# Side-chain swaps in a nanobody against an Amycolatopsis RidA family protein

A helix-borne tryptophan, offering a broad aromatic surface, was the most distinctive residue of the site modelled on this target, a RidA family protein from Amycolatopsis.

Target sequence: MGSTATASYEVRSTGEFAFVGSPVPEPHAQSQSLAEEIRAAIAGVEAGLESAGCSLTDVVKATCYLAEDSYRGEFWGVWAQWFPADAHPVRLTLVAALPHNDRVRLELVAARS

Starting nanobody (VHH) sequence: QVQLQESGGGLVQAGGSLRLSCAASGTVSSINAMGWYRQAPGKEREFVAAILRSGTAYYADSVKGRFTISRDNAKNTVYLQMNSLKPEDTAVYYCAVSLRKDDSGLVVDYWGQGTQVTVSS

Computed backbone of the complex, before any changes:
């Protein structure tokens, strides 16, 4: 089975909830702007949500990992384009060492309704 | 119930400076983060800068070293000093406010109406 650069996601569903993690990037990932990398990570988890029958508005919890604290502003700006304030999940944004030169990783929990 | 009033926009030549202000009023006791976004014609709204109640500031890469954000907590007012302006800085600049304290980031709860900044070459 051929895969794309946005490859497989970790998706598990338990009746009422879906759990989605952002995809692991392919080896040889090229440099992208930070904003492009963030958009790709969100698009990836959105695809994972869709595979579980959910959308971004079903997300109730987001844990977001940034490789550097200085990325927070750009992350907030891109995130706001996808998650409106009136349906925003509970979000925690952490700084952590990430593998493969990743600058952002996401883990989401969605409520199936 | 937070109202935002932006000021300071206008027309300026490349290399010039402008200072934007945004005063928040209403139920302002819970404001954590204040900041600025901008939107040029045909583009998505993008982050410019934000500042937390603590004074910690964040900037988009495109403006670092040229723009300085600051705030006056007593007046619930945020300022954006924009120096060395370029034509690509031309946009409507929106004030943004977050009340969210459970995430150390900016989740925009309130937007201003926007103020035009035009940088001519």
């Amino acid at each position: 089975m051929g895969s794309t650069a946005t490859a497989s996601y970790e998706v598990r569903s338990t009746g009422e909830f879906a759990f989605v993690g952002s995809p692991v990037p392919e080896p040889h990932a090229q440099s992208q702007s930070l904003a492009e990398e963030i958009r790709a990570a969100i698009a990836g988890v959105e695809a994972g949500l869709e595979s579980a029958g959910c959308s971004l508005t079903d997300v109730v919890k987001a844990t977001c990992y940034l490789a550097e604290d200085s990325y927070r502003g750009e992350f907030w700006g891109v995130w706001a384009q996808w998650f409106p304030a009136d349906a925003h999940p509970v979000r925690l944004t952490l700084v952590a060492a990430l593998p493969h030169n990743d600058r952002v990783r996401l883990e989401l929990v969605a409520a199936r309704s | 119930q937070v109202q935002l009033q932006e000021s300071g926009g206008g027309l300026v030549q490349a290399g010039g400076s402008l200072r934007l202000s945004c005063a928040a009023s209403g139920t302002v006791s819970s404001i954590n983060a204040m900041g600025w976004y901008r939107q040029a014609p045909g583009k998505e709204r993008e982050f410019v800068a934000a500042i937390l109640r603590s004074g910690t500031a964040y900037y988009a890469d495109s403006v670092k070293g040229r723009f300085t954000i600051s705030r006056d907590n007593a007046k619930n007012t945020v300022y954006l000093q924009m120096n060395s302006l370029k034509p690509e800085d031309t946009a409507v600049y929106y004030c943004a406010v977050s009340l969210r304290k459970d995430d150390s980031g900016l989740v925009v709860d309130y937007w201003g109406q926007g103020t035009q900044v035009t940088v001519s070459s």

Every structure and effect reported here came from computational prediction rather than measurement. Numbering runs sequentially along each chain, not by an antibody scheme, and residues belong to the binder unless marked as the target's.

In the starting model, the tryptophan, target W76, met A50 and Y58 of CDR2 and L106 of CDR3. CDR3 also reached target A85, H88, L92 and T93, while the framework lay against helical target residues G73, G77 and Q81.

## Trial 1. Y58F/V107P

Y58F/V107P was predicted to be unfavorable for binding relative to the starting design. Y58 had hydrogen-bonded to target D69 and rested against target R72 and W76, while V107 had contacted target H88. Phenylalanine lacks the hydroxyl and proline restricts the backbone, but the variant could not be placed reliably, and neither swap could be singled out.

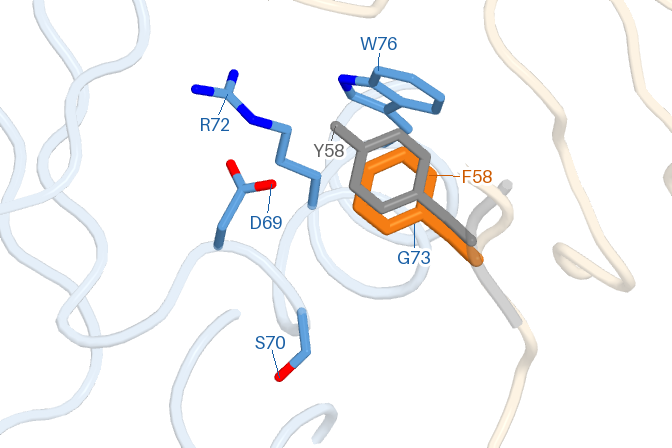
Y58F is shown with target D69, S70, R72, G73 and W76, with the old side chain gray, the new one orange and target residues blue. Each close-up shows one of several predicted models, with close polar atoms joined by dashes; some don't hold up in repeat predictions, and the text doesn't count them.

## Trial 2. S54D/L99S

With S54D/L99S introduced, predicted affinity held steady, and the starting design was retained. Neither position 54 in CDR2 nor 99 in CDR3 engaged the target consistently, before or after. The hydrogen bond from Y58 to target D69 disappeared, which suggested that it was not essential.

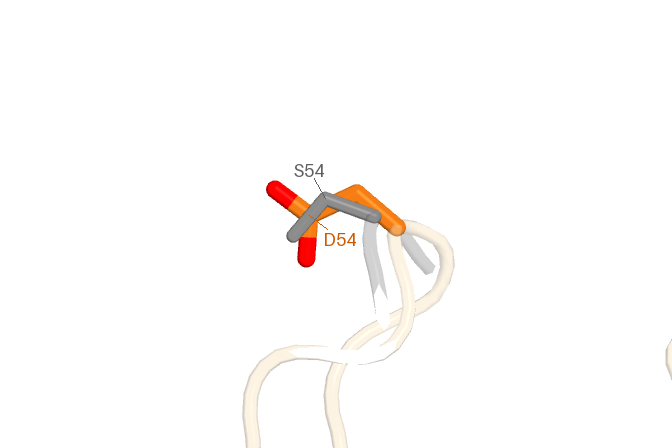
S54D is shown, with no target residue near enough to draw.

## Trial 3. D103G/G105V

The D103G/G105V variant was predicted to perform worse than the running best. In CDR3, D103 had lain against target L92 and hydrogen-bonded to target T93, while G105 had grazed target W76 and R91. No dependable binding geometry emerged. Either removing the aspartate from the target strand or crowding the loop with valine could have been responsible.

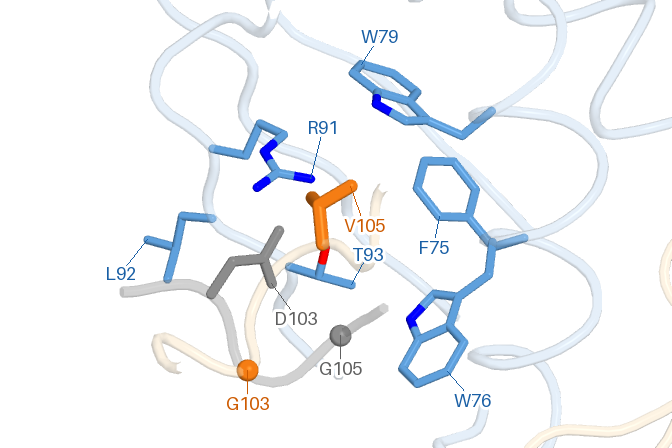
D103G/G105V is shown with target F75, W76, W79, R91, L92 and T93.

## Trial 4. Y58Q

Y58Q was computed to be unfavorable for binding. The tyrosine had spanned target D69, R72 and W76, whereas the glutamine variant had no reliable placement. Glutamine can form hydrogen bonds but has no ring, so this lone swap suggested that aromatic packing mattered at position 58.

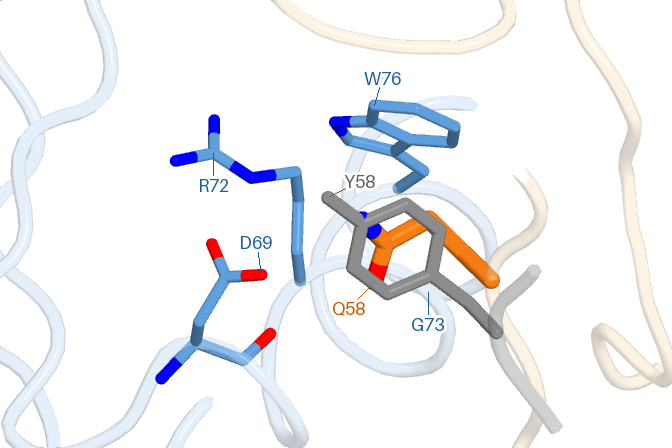
Y58Q is shown with target D69, R72, G73 and W76.

## Trial 5. S104A

With S104A introduced, modelled affinity was essentially unchanged, and the swap was not kept. This CDR3 serine had only brushed target W76, and alanine made similarly faint contact with target W76 and R91. The hydroxyl therefore appeared to contribute little.

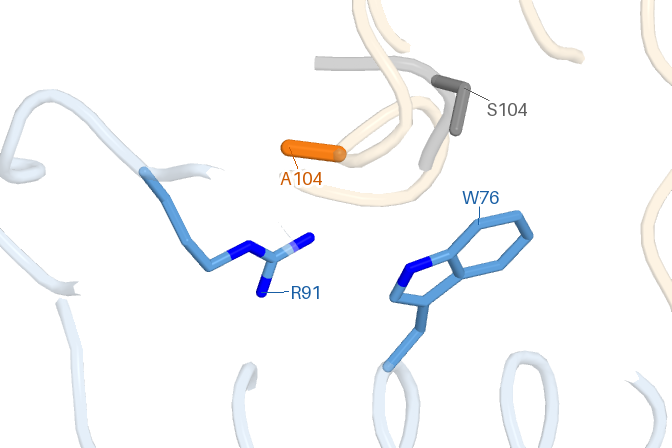
S104A is shown with target W76 and R91, with the old binder superposed on the new pose.

## Trial 6. L106G

Against the target, the L106G variant was predicted to outperform the running best, and replaced it. Leucine had rested on target W76, whereas glycine only skimmed target W76 and R91. Elsewhere, D61 gained a backbone hydrogen bond to target E74. The reduced local packing did not explain the gain, although a more flexible CDR3 may have let the binder settle differently.

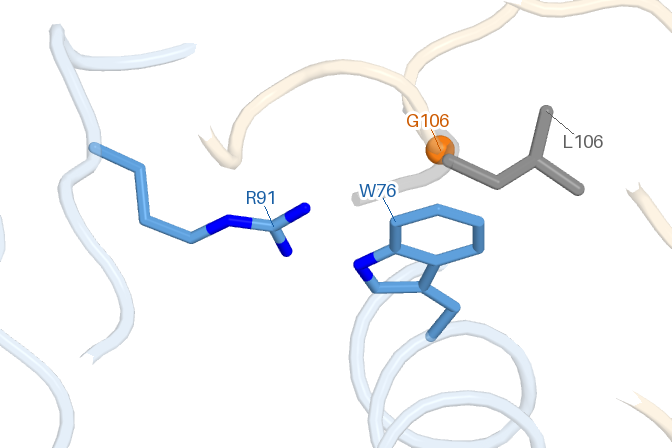
L106G is shown with target W76 and R91.

## Trial 7. G106P

G106P was unfavorable for predicted binding. Glycine had sat at the edge of target W76 and R91, and with proline the complex became uncertain. Proline restricts backbone rotation and lacks an amide hydrogen, either of which may have been incompatible with this stretch of CDR3.

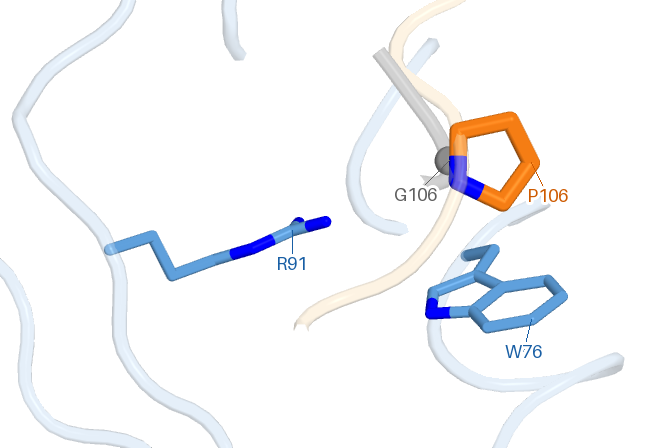
G106P is shown with target W76 and R91.

## Trial 8. L52N/D103Y/G105N

With L52N/D103Y/G105N introduced, predicted affinity fell sharply. In the running best, D103 had formed a salt bridge with target R72, hydrogen bonds involving backbone with target R91 and T93, and packing against target L92 and T93. L52 in CDR2 and G105 had lightly touched target W76. The variant could not be positioned with confidence. Exchanging a small acid for a bulky neutral ring was a plausible cause, though not an isolated one.

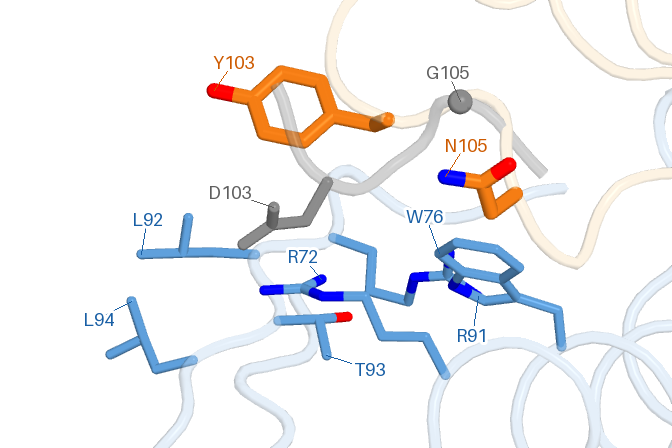
D103Y and G105N are shown with target R72, W76 and R91 through L94.

## Trial 9. S54D/G106L/V107P

The S54D/G106L/V107P variant fared worse than the running best in the prediction. S54 had made no lasting contact, G106 had grazed target W76 and R91, and V107 had lain against target loop residues A85 and H88. The new contacts could not be trusted. Proline may have distorted CDR3, but G106L also undid the earlier gain.

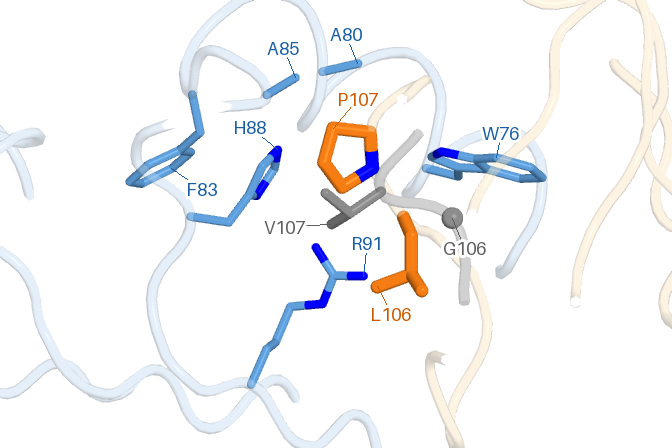
V107P and G106L are shown with target W76, A80, F83, A85, H88 and R91.

## Trial 10. G105M

G105M was predicted to be neutral for binding and was not carried forward. Methionine settled against target W76, which glycine had scarcely reached, and D61 no longer sat near the like charge of target E74. However, D103 lost its packing against target L92 and T93, so gains and losses may have cancelled.

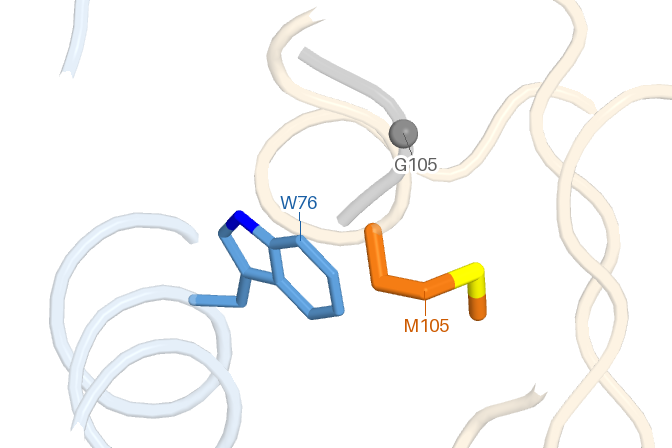
G105M is shown with target W76, with the old binder superposed on the new pose.

## Trial 11. K101D/G106F

With K101D/G106F introduced, computed affinity fell. K101 in CDR3 had lacked a consistent partner, and G106 had been in marginal contact with target W76 and R91. No reliable arrangement was found for the variant. The phenyl ring may have been too bulky, or the charge reversal may have altered the loop.

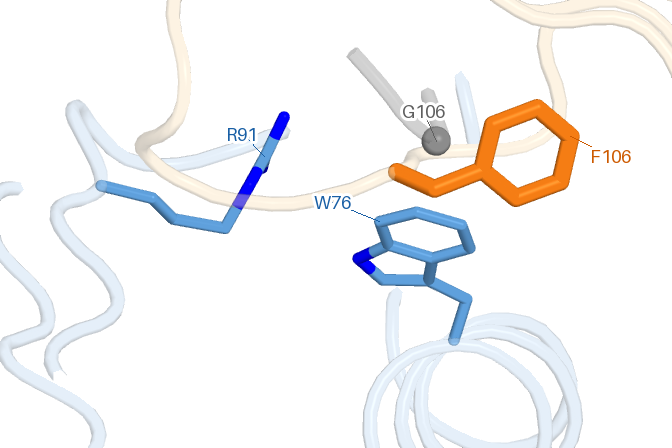
G106F is shown with target W76 and R91.

## Trial 12. L99T/V108I

The L99T/V108I variant was predicted to perform far better than the running best, and both swaps were carried forward. V108 had only brushed target A85, whereas I108 packed against target W76 and A80. Position 99 still had no stable contact. Y37 gained a hydrogen bond to the backbone of target G73, E44 met target R39, and D103 packed against target R91. Meanwhile, F47 lost contact with target G77, and D61 with target E74.

The extra carbon of isoleucine plausibly filled nonpolar space along the helix, although an indirect contribution from T99 could not be excluded.

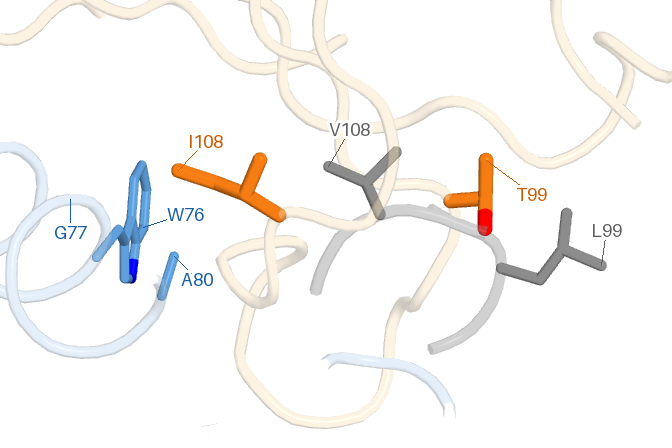
L99T/V108I is shown with target W76, G77 and A80.

## Trial 13. G106L/V107P/I108V

G106L/V107P/I108V was strongly unfavorable for predicted binding. G106 had made a backbone hydrogen bond to target R91, V107 had contacted target H88, and I108 had covered target W76 and A80. The variant had no credible placement. V107P had again accompanied a loss, consistent with backbone strain, but shortening I108 or enlarging G106 could also have contributed.

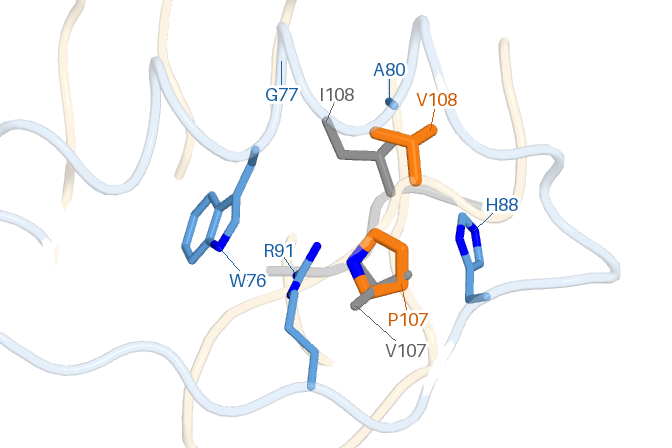
I108V and V107P are shown with target W76, G77, A80, H88 and R91.

## Trial 14. A57T/D109V

With A57T/D109V introduced, modelled affinity dropped steeply. Position 57 in CDR2 had no persistent contact in either form. In CDR3, D109 had grazed target A85, whereas V109 grazed target Q81, and the binder adopted a different pose. Such faint contacts did not explain the large loss, which may have reflected altered loop shape.

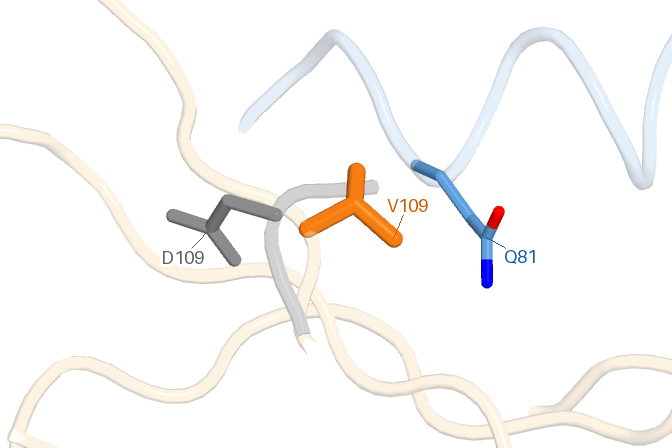
D109V is shown with target Q81, with the old binder superposed on the new pose.

## Trial 15. V28I/R100S/G106L

The V28I/R100S/G106L variant was computed to perform better than the running best and took its place. L106 kept the backbone hydrogen bond to target R91 and added packing against target W76. R100S removed a hydrogen bond to the backbone of target A85, and position 28 in CDR1 remained without a regular partner. S104 gained backbone hydrogen bonding with target T93, and V107 reached target A85. D103 gave up its salt bridge and packing with target R91 and its bond to the backbone of target T93.

Glycine had been preferred at position 106 in trial 6, so the value of leucine may have depended on neighbors such as I108 or S100. Its own contribution was not isolated here.

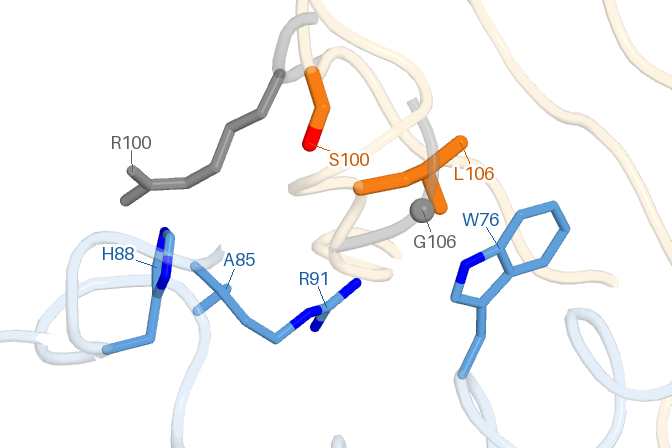
G106L and R100S are shown with target W76, A85, H88 and R91.

## Trial 16. G105R/L106M/I108V

G105R/L106M/I108V was predicted to be highly unfavorable for binding. R105 formed hydrogen bonds involving backbone with target R91, which glycine had hardly touched. M106 and V108 still met target W76, and M106 added a backbone hydrogen bond to it. However, Y58 lost packing with target R72, V107 left target A85, and S104 lost part of its bonding to target T93. The new local bonds apparently did not compensate for a poorer fit elsewhere.

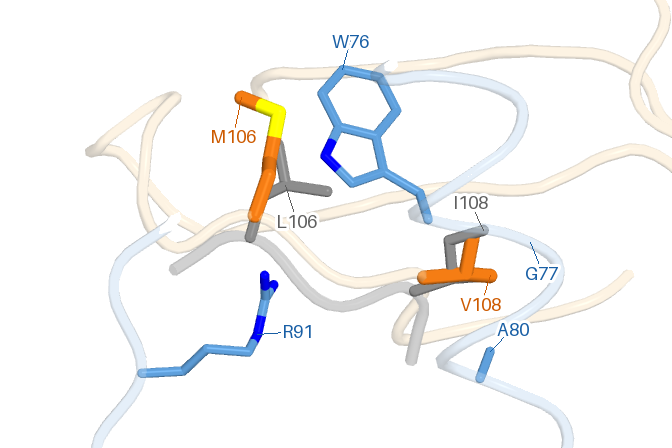
L106M and I108V are shown with target W76, G77, A80 and R91.

## Trial 17. Y58R/S104H/I108Y

With Y58R/S104H/I108Y introduced, expected affinity fell greatly. Y58 had contacted target D69, S70, R72 and W76, S104 had paired with the backbone of target T93, and I108 had leaned on target W76. The resulting complex was too uncertain to interpret. Positive charge near target R72, or oversized rings in CDR3, could have disrupted the fit.

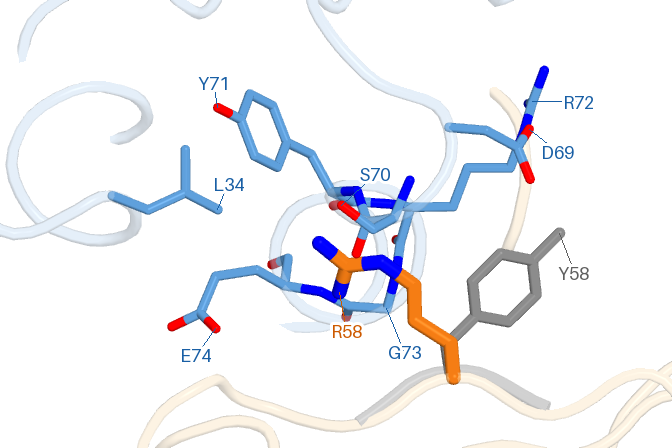
Y58R is shown with target L34 and D69 through E74, with the variant superposed on the earlier design's pose.

## Trial 18. L52I/L106D/I108V

The L52I/L106D/I108V variant was predicted to perform far worse than the running best. L52 had packed against target W76, but I52 scarcely reached it. D106 and V108 retained their predecessors' contacts, while S104 lost its backbone bonding to target T93 and V107 left target A85. An acid and a shorter side chain probably suited the tryptophan less well, though the swaps were not tested separately.

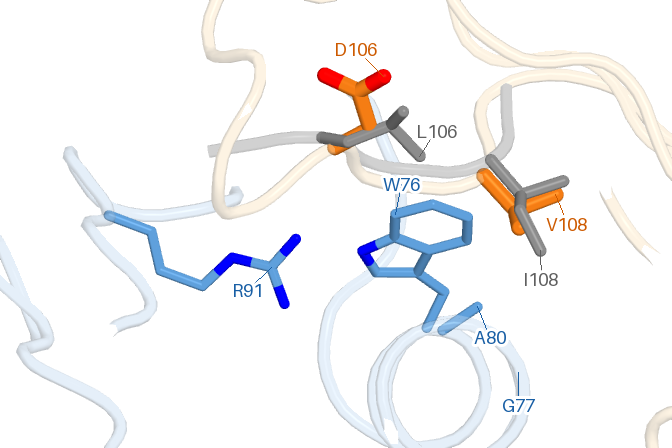
L106D and I108V are shown with target W76, G77, A80 and R91.

## The final design and what the predictions favored

The overall best design came from trial 15 and carried V28I/L99T/R100S/V108I, with position 106 restored to leucine. It was predicted to bind far better than the start, with moderate confidence in its interface.

Final sequence: QVQLQESGGGLVQAGGSLRLSCAASGTISSINAMGWYRQAPGKEREFVAAILRSGTAYYADSVKGRFTISRDNAKNTVYLQMNSLKPEDTAVYYCAVSTSKDDSGLVIDYWGQGTQVTVSS

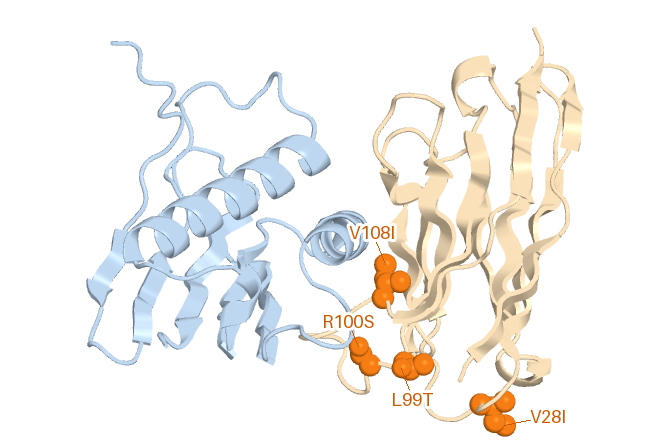
The final complex is shown with the target pale blue, the binder pale orange and side chains differing from the start as orange spheres.

The predictions favored a nonpolar rim around target W76, with aromatic Y58 and aliphatic L52, L106 and I108. Of these, Y58 had the most direct support, while the choice between leucine and glycine at 106 appeared to depend on context. Nonpolar V107 covered target A85 and H88, and framework Y37, E44 and F47 lay along the target's helices. Positions 104 and 106 engaged target T93 and R91 through their backbones, suggesting that loop shape mattered there. Small side chains sufficed at 104, and aspartate persisted at 103.

The predictions disfavored glutamine at 58 and proline at 106. Combined swaps argued, less directly, against proline at 107, charge at 58 or 106, valine or tyrosine in place of I108, and replacement of D103 or D109. Overall, they favored close packing around the tryptophan that preserved the backbone pairing of CDR3 with the target strand.